# An antibody Fv against a sigma-70 family sigma factor

An arginine on one of the target's helices is the most distinctive residue of this site, meeting acidic, aliphatic and aromatic side chains of the starting antibody at once. The target is a sigma-70 family RNA polymerase sigma factor from the Terrabacteria group, possibly a single domain of it. All structures and binding outcomes here come from computation, and none from measurement.

Target sequence: MNDAEYAQVVVMFEELASLPGGDARCERLRTQLIESCLPLTRHIALRYRGRGQAHEDLVQAASVGLVSAVNRFDLAKGKDFLAFAIPTMMGEVRKHFRDRGWD

Starting Fv: VH: QVQLVQSGAEVKKPGSSVKVSCKASGGSLRGLTLSWVRQAPGQGLEWMGGIEDPGIPPNYAQKFQGRVTITADESTSTAYMELSSLRSEDTAVYYCARAQETDDDGYNPYLYLIAIWGQGTTVTVSS VL: QSALTQPASVSASPGQSITISCTGTSSPFEIRGLISWYQQHPGKAPKLLIFDASDRPSGVSHRFSGSKSGNTASLTISGLQAEDEADYYCSSLPLIIPPVFGTGTKVTVL

Folding the sequences together gives this model.
Amino acid sequence: MNDAEYAQVVVMFEELASLPGGDARCERLRTQLIESCLPLTRHIALRYRGRGQAHEDLVQAASVGLVSAVNRFDLAKGKDFLAFAIPTMMGEVRKHFRDRGWD
Amino acid sequence: QVQLVQSGAEVKKPGSSVKVSCKASGGSLRGLTLSWVRQAPGQGLEWMGGIEDPGIPPNYAQKFQGRVTITADESTSTAYMELSSLRSEDTAVYYCARAQETDDDGYNPYLYLIAIWGQGTTVTVSS
Amino acid sequence: QSALTQPASVSASPGQSITISCTGTSSPFEIRGLISWYQQHPGKAPKLLIFDASDRPSGVSHRFSGSKSGNTASLTISGLQAEDEADYYCSSLPLIIPPVFGTGTKVTVL
Repeated sequence: MNDAEYAQVVVMFEELASLPGGDARCERLRTQLIESCLPLTRHIALRYRGRGQAHEDLVQAASVGLVSAVNRFDLAKGKDFLAFAIPTMMGEVRKHFRDRGWD
Repeated sequence: QVQLVQSGAEVKKPGSSVKVSCKASGGSLRGLTLSWVRQAPGQGLEWMGGIEDPGIPPNYAQKFQGRVTITADESTSTAYMELSSLRSEDTAVYYCARAQETDDDGYNPYLYLIAIWGQGTTVTVSS
Repeated sequence: QSALTQPASVSASPGQSITISCTGTSSPFEIRGLISWYQQHPGKAPKLLIFDASDRPSGVSHRFSGSKSGNTASLTISGLQAEDEADYYCSSLPLIIPPVFGTGTKVTVL
């Protein structure tokens, strides 16, 4: 994800924060945010490659973290989304390792 | 609160190996990341590698790949860093450091934060 | 990416405020991860001063504040005191690459 792509992500969070609760556009924006950030799940999965878990399973675990991060992130707290999302995705991958054990 | 207590200073000859220990007291190593960071005299901090949950192999900085081995013994709450093929430029203070615990059992965005530091272990490599 | 760039030294008189910058290189986006700041007195281990760009651990003086904008994080020490004379390091957890430390800044109280 380059600087221009991330700036767009920030704009979408700003739009989301400006909408009243229950607005139909909220779900569209969350979907767009998740889709824009999907490449990050592959980068997170690559961090754990070659450690006994299938790549696509790691991508799926990271994707659970991404969805959680998008749904839970609060722009009003003045924090950077990636600083919140990266640990959240890595946490889900680590949970995947704990739940599956060594095969 | 957790304290990290490291093994004592060592003087080594070039070509030998050193193994530094790091014992967690007042807590466990389980479920938290632990890193090894070194500092040569008058120099900055240099991340060497780290260990995560059991079943996830350690991550090593490229500069140290092949010379560093990081292990942990959960039964004694002790982590180890072994550096082989020592050179004079490996003279440094070696720190273990780990992530901050949180009150929230379900979520910890700071799991990879280097927060709590051991006292350091001075390793001197000289002929 | 190898390091985050900080000024080598900063000095000021007691009671003044100083700001230390921490800038990522143009190649990776190091500042987009978790940003922390460490204080290190001579002969001692680093101490966590600021995490997540602006948060203070319990027991750290409110004279220390942090911020982030673009590719730069900043640490501000207000009301400078003699005991603030130390080395200061920023650090980032980038997306894939291991944690990166800044080059370090020596703060001198005149």

The arginine is R94. Numbering runs sequentially along each chain and follows no antibody scheme. Antibody residues are marked heavy-chain or light-chain, and unmarked residues are the target's. Each mutant is compared with the parent, the best design up to that point.

Mutant 1 combines heavy-chain G31N (CDR-H1) with light-chain D55R (CDR-L2) and L95F (CDR-L3). It ranks worse and is dropped. In the parent, the glycine makes a backbone hydrogen bond to R94, the aspartate pairs with K79, and the leucine lies against L40, H43, I44 and I86. The mutant cannot be placed reliably, so its contacts are unknown. Charge reversal beside K79 and crowding by the phenylalanine are plausible but unproven causes.

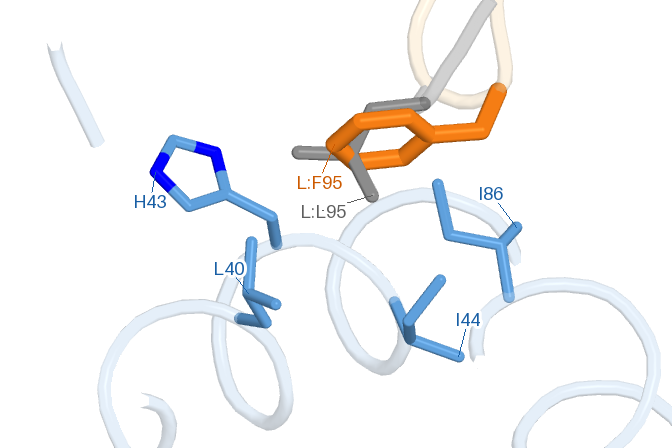
Light-chain L95F with L40, H43, I44 and I86, showing the old side chain in gray, the new one in orange and the target's residues in blue. Each close-up shows one of several predicted models, with close polar atoms joined by dashes; some don't hold up in repeat predictions, and the text doesn't count them.

Mutant 2 carries light-chain F29W, in CDR-L1. The predicted effect is neutral, and the parent stays. Phenylalanine rests on M1, while the larger tryptophan also reaches L40 and H43. There is evidently room for a bigger ring, but covering more surface brings no advantage here.

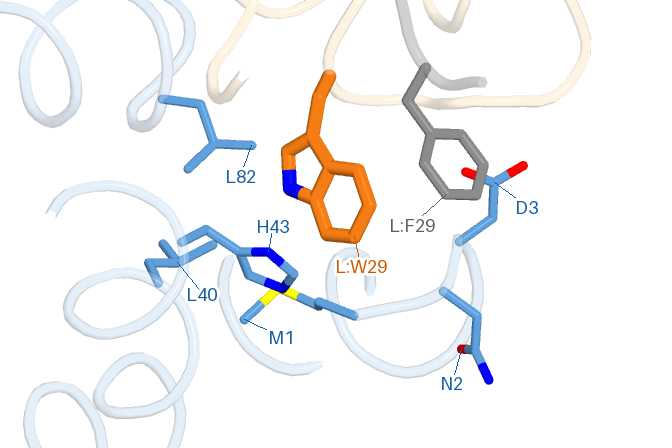
Light-chain F29W with M1, D3, L40, H43 and L82.

Mutant 3 carries heavy-chain L111F, in CDR-H3. The modelled interaction gets stronger, and this becomes the parent. Leucine packs against R94 alone, whereas phenylalanine spans R94 and M90. A flat ring suits both methionine and the long arginine side chain. That fit apparently outweighs the loss of heavy-chain Y112's packing on R94 and of the backbone hydrogen bond between light-chain R32 and A83.

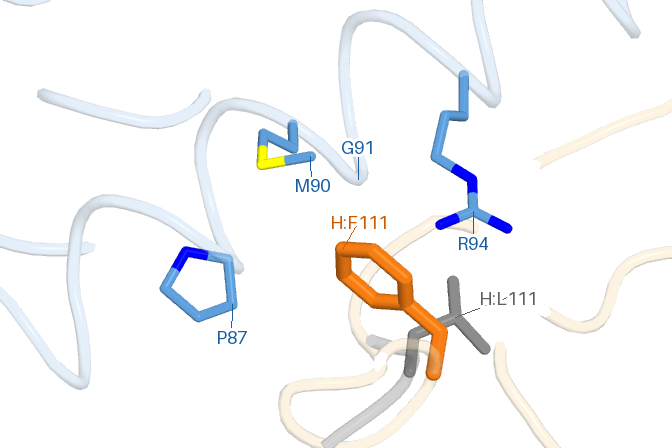
Heavy-chain L111F with P87, M90, G91 and R94.

Mutant 4 carries heavy-chain E52L, in CDR-H2. The predicted effect is negative, so the glutamate stays. It forms a salt bridge with R47, a hydrogen bond to Y48 and a backbone hydrogen bond to R94. Leucine merely leans on Y48. Nonpolar contact seems a poor substitute for a carboxylate among these hydrogen-bond donors.

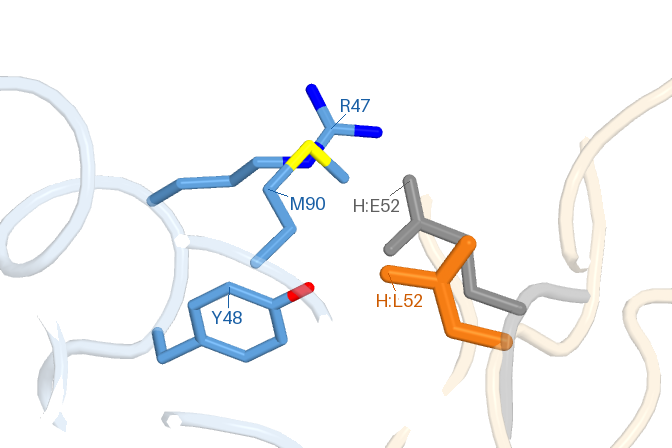
Heavy-chain E52L with R47, Y48 and M90.

Mutant 5 carries heavy-chain G55S, also in CDR-H2. It ranks about level with the parent and is not adopted. Glycine has no lasting contact with the target, and serine only grazes F97 and R98, probably too lightly to matter.

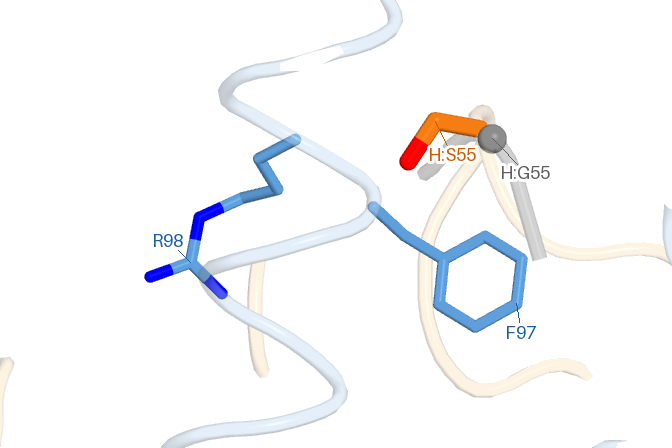
Heavy-chain G55S with F97 and R98, the old binder overlaid on the new pose.

Mutant 6 carries light-chain G33V, in CDR-L1. It ranks better and replaces the parent. Where glycine only brushes A83, valine settles against both L82 and A83. A compact hydrophobic side chain plausibly fills space over this nonpolar patch. The gain comes despite the loss of hydrogen bonds from light-chain D52 and S54 to K79.

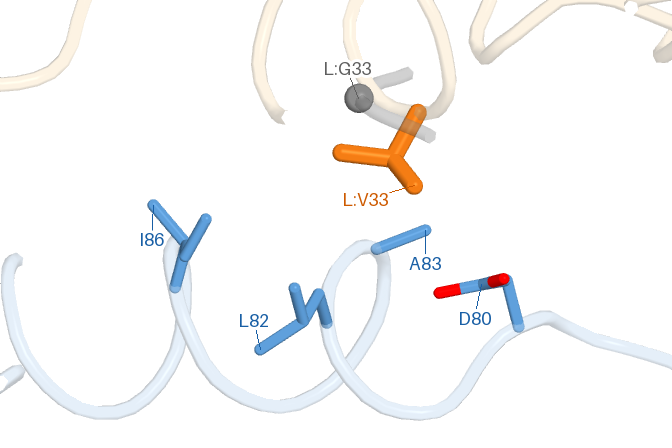
Light-chain G33V with D80, L82, A83 and I86.

Mutant 7 joins heavy-chain G55S (CDR-H2) and P109S (CDR-H3) with light-chain P99L (CDR-L3). The predicted effect is positive, and all three edits are carried forward. Heavy-chain S55 now packs against F97 and R98, where glycine skims F97 and W102. Heavy-chain position 109 grazes P87 before and after, and light-chain position 99 stays clear of the target. Meanwhile heavy-chain Y107 gains hydrogen bonds to R72 and the D74 backbone, and packs on D74. Removing prolines may let the loops resettle, but no edit can be singled out, and heavy-chain G55S alone was neutral on an earlier parent.

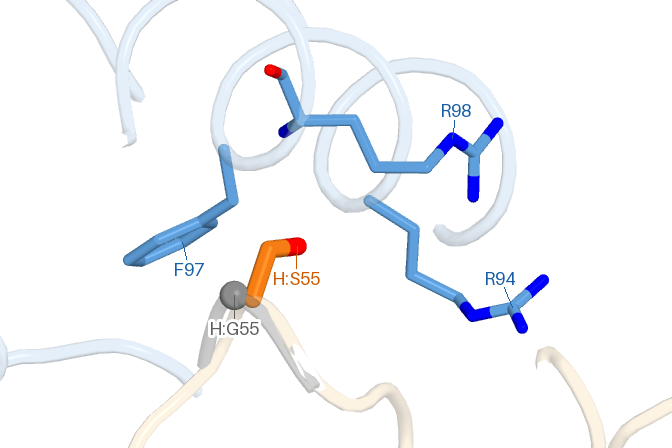
Heavy-chain G55S with R94, F97 and R98.

Mutant 8 carries light-chain L93Q, in CDR-L3. The modelled interaction gets weaker, and the edit is discarded. Leucine lies against R47 and M90, while glutamine hardly reaches R47. The pose shifts, bringing new contacts such as light-chain I31 on L40 but breaking the bonds from heavy-chain G31 and D53 to R94. A polar amide probably cannot replace leucine's hydrophobic fit.

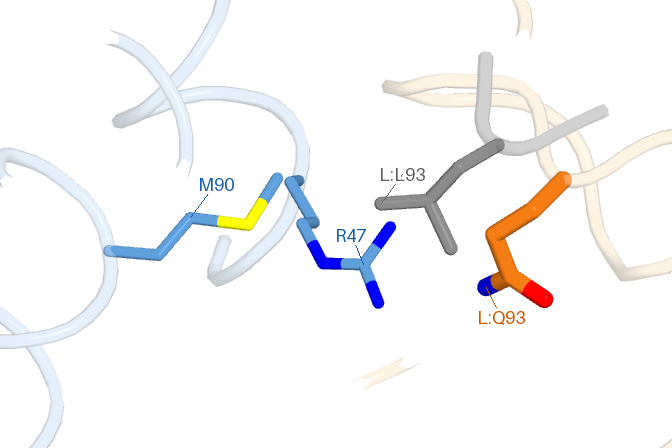
Light-chain L93Q with R47 and M90.

Mutant 9 combines heavy-chain L32G (CDR-H1) and Y107G (CDR-H3) with light-chain L34W (CDR-L1). It ranks worse, leaving the parent in place. The tyrosine's hydrogen bonds and its packing on F73, D74, K77 and F84 all vanish, as does heavy-chain L32's faint contact with R94. Light-chain L34 rests on A83 and I86, but tryptophan only skims A83. Heavy-chain G31 and D53 release R94, although heavy-chain N108 gains a hydrogen bond to it. Losing the tyrosine looks costly, but the edits cannot be separated.

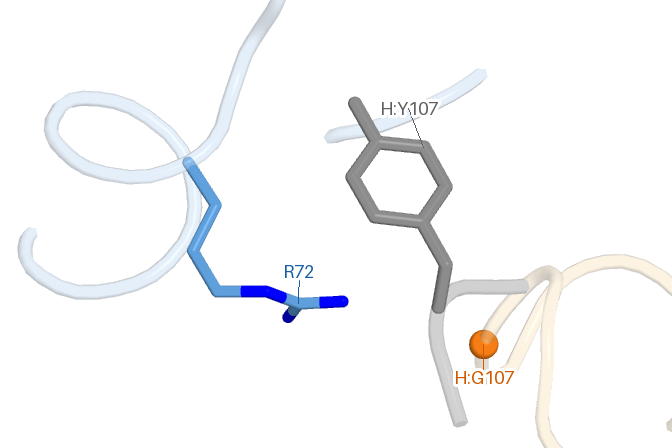
Heavy-chain Y107G with R72, the old binder overlaid on the new pose.

Mutant 10 alters CDR-H3 with heavy-chain Y107R, N108D and Y112P. The predicted effect is negative, and none is kept. Arginine trades the tyrosine's packing and hydrogen bonds for glancing contacts with R72, T88, G91 and E92. The aspartate brushes P87, where asparagine brushes K79 and F84, and proline gives up the other tyrosine's contact with P87. Heavy-chain F111 also leaves M90 and R94. The loop as a whole seems less well seated, and a new salt bridge from light-chain R32 to D80 does not compensate.

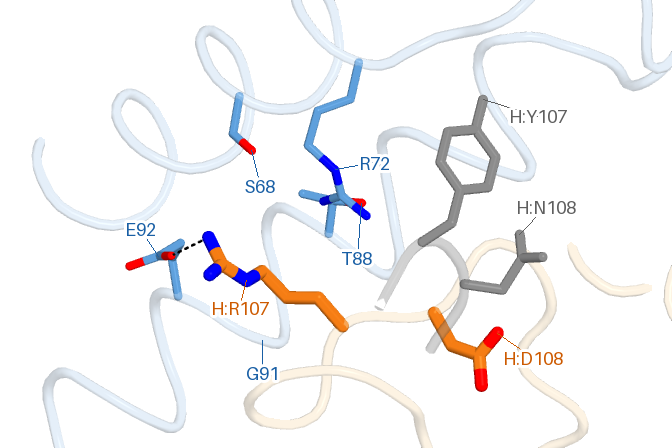
Heavy-chain Y107R and N108D with R72, T88, G91 and E92, the old binder overlaid on the new pose.

Mutant 11 brings together heavy-chain G106S and Y110F (CDR-H3) and light-chain L34Y (CDR-L1). The modelled interaction gets much weaker, so the parent stands. Serine loses the glycine's backbone hydrogen bond to R72, and phenylalanine lacks the hydroxyl for bonding to K79. The new tyrosine sits on P87 instead of A83 and I86. Heavy-chain Y107 also loses its bond to R72 and its packing on D74. Glycine may allow a backbone shape that serine resists, though any of the edits could contribute.

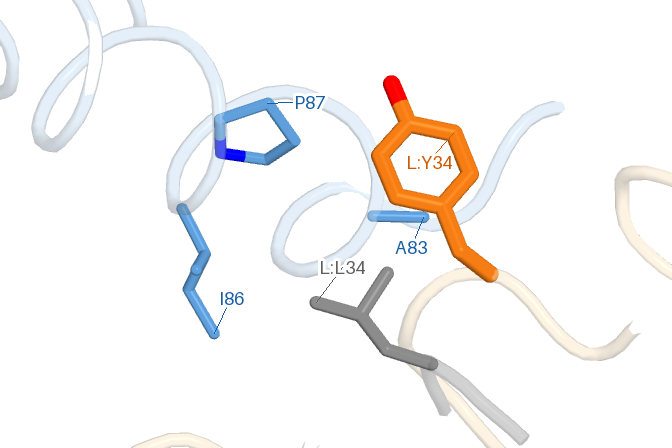
Light-chain L34Y with A83, I86 and P87.

Mutant 12 combines heavy-chain I56V (CDR-H2) and G106D (CDR-H3) with light-chain F29G (CDR-L1). It ranks worse and is set aside. The shorter valine keeps Y48 and F97 but no longer reaches R94. Aspartate only grazes R72 despite their opposite charges, and the backbone hydrogen bonds from heavy-chain positions 106 and 107 to that arginine disappear. The new glycine gives up the phenylalanine's contact with H43, and light-chain D55 parts from K79. The cost may be spread over these losses.

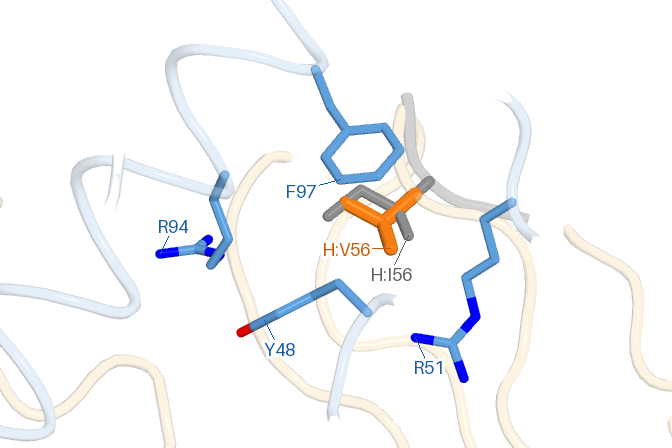
Heavy-chain I56V with Y48, R51, R94 and F97.

Mutant 13 carries heavy-chain E52G (CDR-H2) with light-chain F29V and V33M (CDR-L1). Its predicted effect is negative, and the parent is retained. Glycine forfeits the glutamate's bonds to R47, Y48 and R94. Light-chain position 29 moves from H43 to Y6, and methionine keeps L82 but loses A83. Light-chain I97 and P98 gain backbone hydrogen bonds to R47. Given mutant 4, the missing carboxylate is a likely contributor.

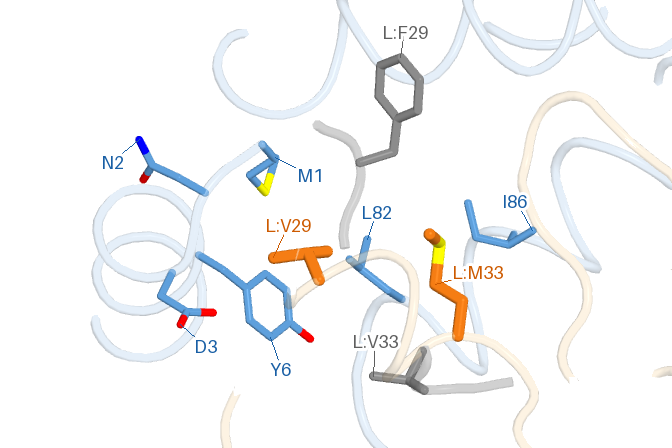
Light-chain F29V and V33M with M1, Y6, L82 and I86, the old binder overlaid on the new pose.

Mutant 14 carries heavy-chain L32Y, in CDR-H1. The modelled interaction is essentially unchanged, and the leucine stays. Either side chain makes only marginal contact with R94, and heavy-chain N59 slips off R51 at no evident cost. The edited position appears peripheral.

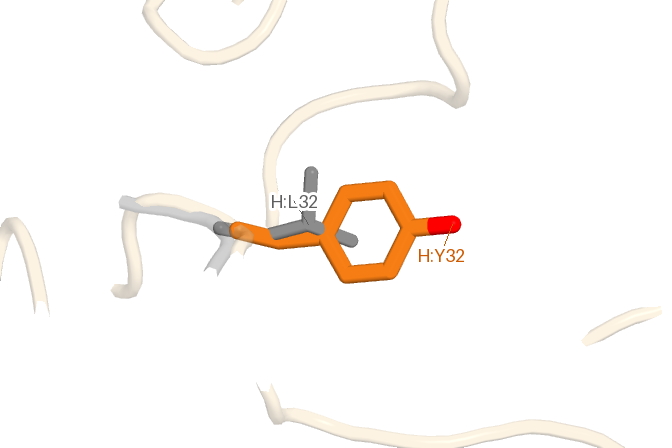
Heavy-chain L32Y, with no target residue near enough to be drawn.

Mutant 15 carries light-chain L93G, in CDR-L3. It ranks far worse and is rejected. The leucine's contacts with R47 and M90 disappear, along with those of light-chain I96 with L46 and heavy-chain N59 with R51. Glycine probably leaves a cavity and loosens the loop. Together with mutant 8, this suggests that both bulk and hydrophobicity matter here.

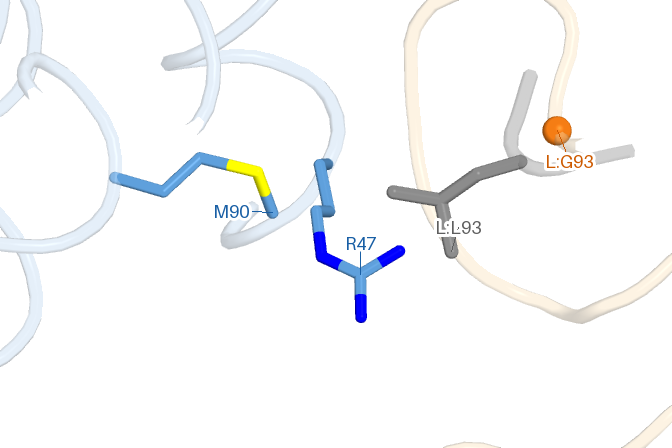
Light-chain L93G with R47 and M90.

The best design overall is mutant 7, which carries heavy-chain G55S, P109S and L111F and light-chain G33V and P99L. It ranks far better than the start, and its interface is predicted with confidence.

Final Fv: VH: QVQLVQSGAEVKKPGSSVKVSCKASGGSLRGLTLSWVRQAPGQGLEWMGGIEDPSIPPNYAQKFQGRVTITADESTSTAYMELSSLRSEDTAVYYCARAQETDDDGYNSYFYLIAIWGQGTTVTVSS VL: QSALTQPASVSASPGQSITISCTGTSSPFEIRVLISWYQQHPGKAPKLLIFDASDRPSGVSHRFSGSKSGNTASLTISGLQAEDEADYYCSSLPLIIPLVFGTGTKVTVL

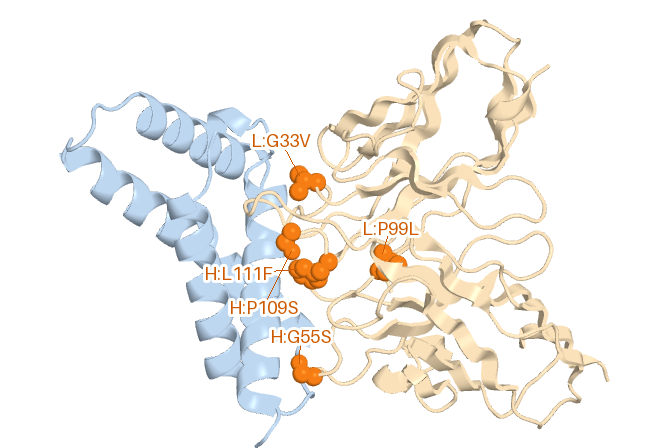
The whole final complex, with the target in pale blue, the binder in pale orange and the side chains that differ from the start as orange spheres.

The predictions favor a binder that pairs the target's basic residues with acids and covers its nonpolar helix surfaces closely. Single edits give the clearest support to an aromatic ring at heavy-chain 111 against M90 and R94, a glutamate at heavy-chain 52 for R47 and Y48, a leucine at light-chain 93 against R47 and M90, and a valine at light-chain 33 over L82 and A83.

Combined edits argue, less firmly, for keeping heavy-chain G106 and Y107 along R72 to D74, heavy-chain Y110 and light-chain D55 at K79, heavy-chain I56 against Y48, R94 and F97, and leucines at light-chain 34 and 95 around I86. Heavy-chain D53, never edited, pairs with R94 and R98.

The changes to avoid, by these predictions, are removing the acid beside R47, making light-chain 93 small or polar, and disturbing the CDR-H3 backbone near R72. Larger rings at light-chain 29 or heavy-chain 32 are tolerated but bring no predicted gain.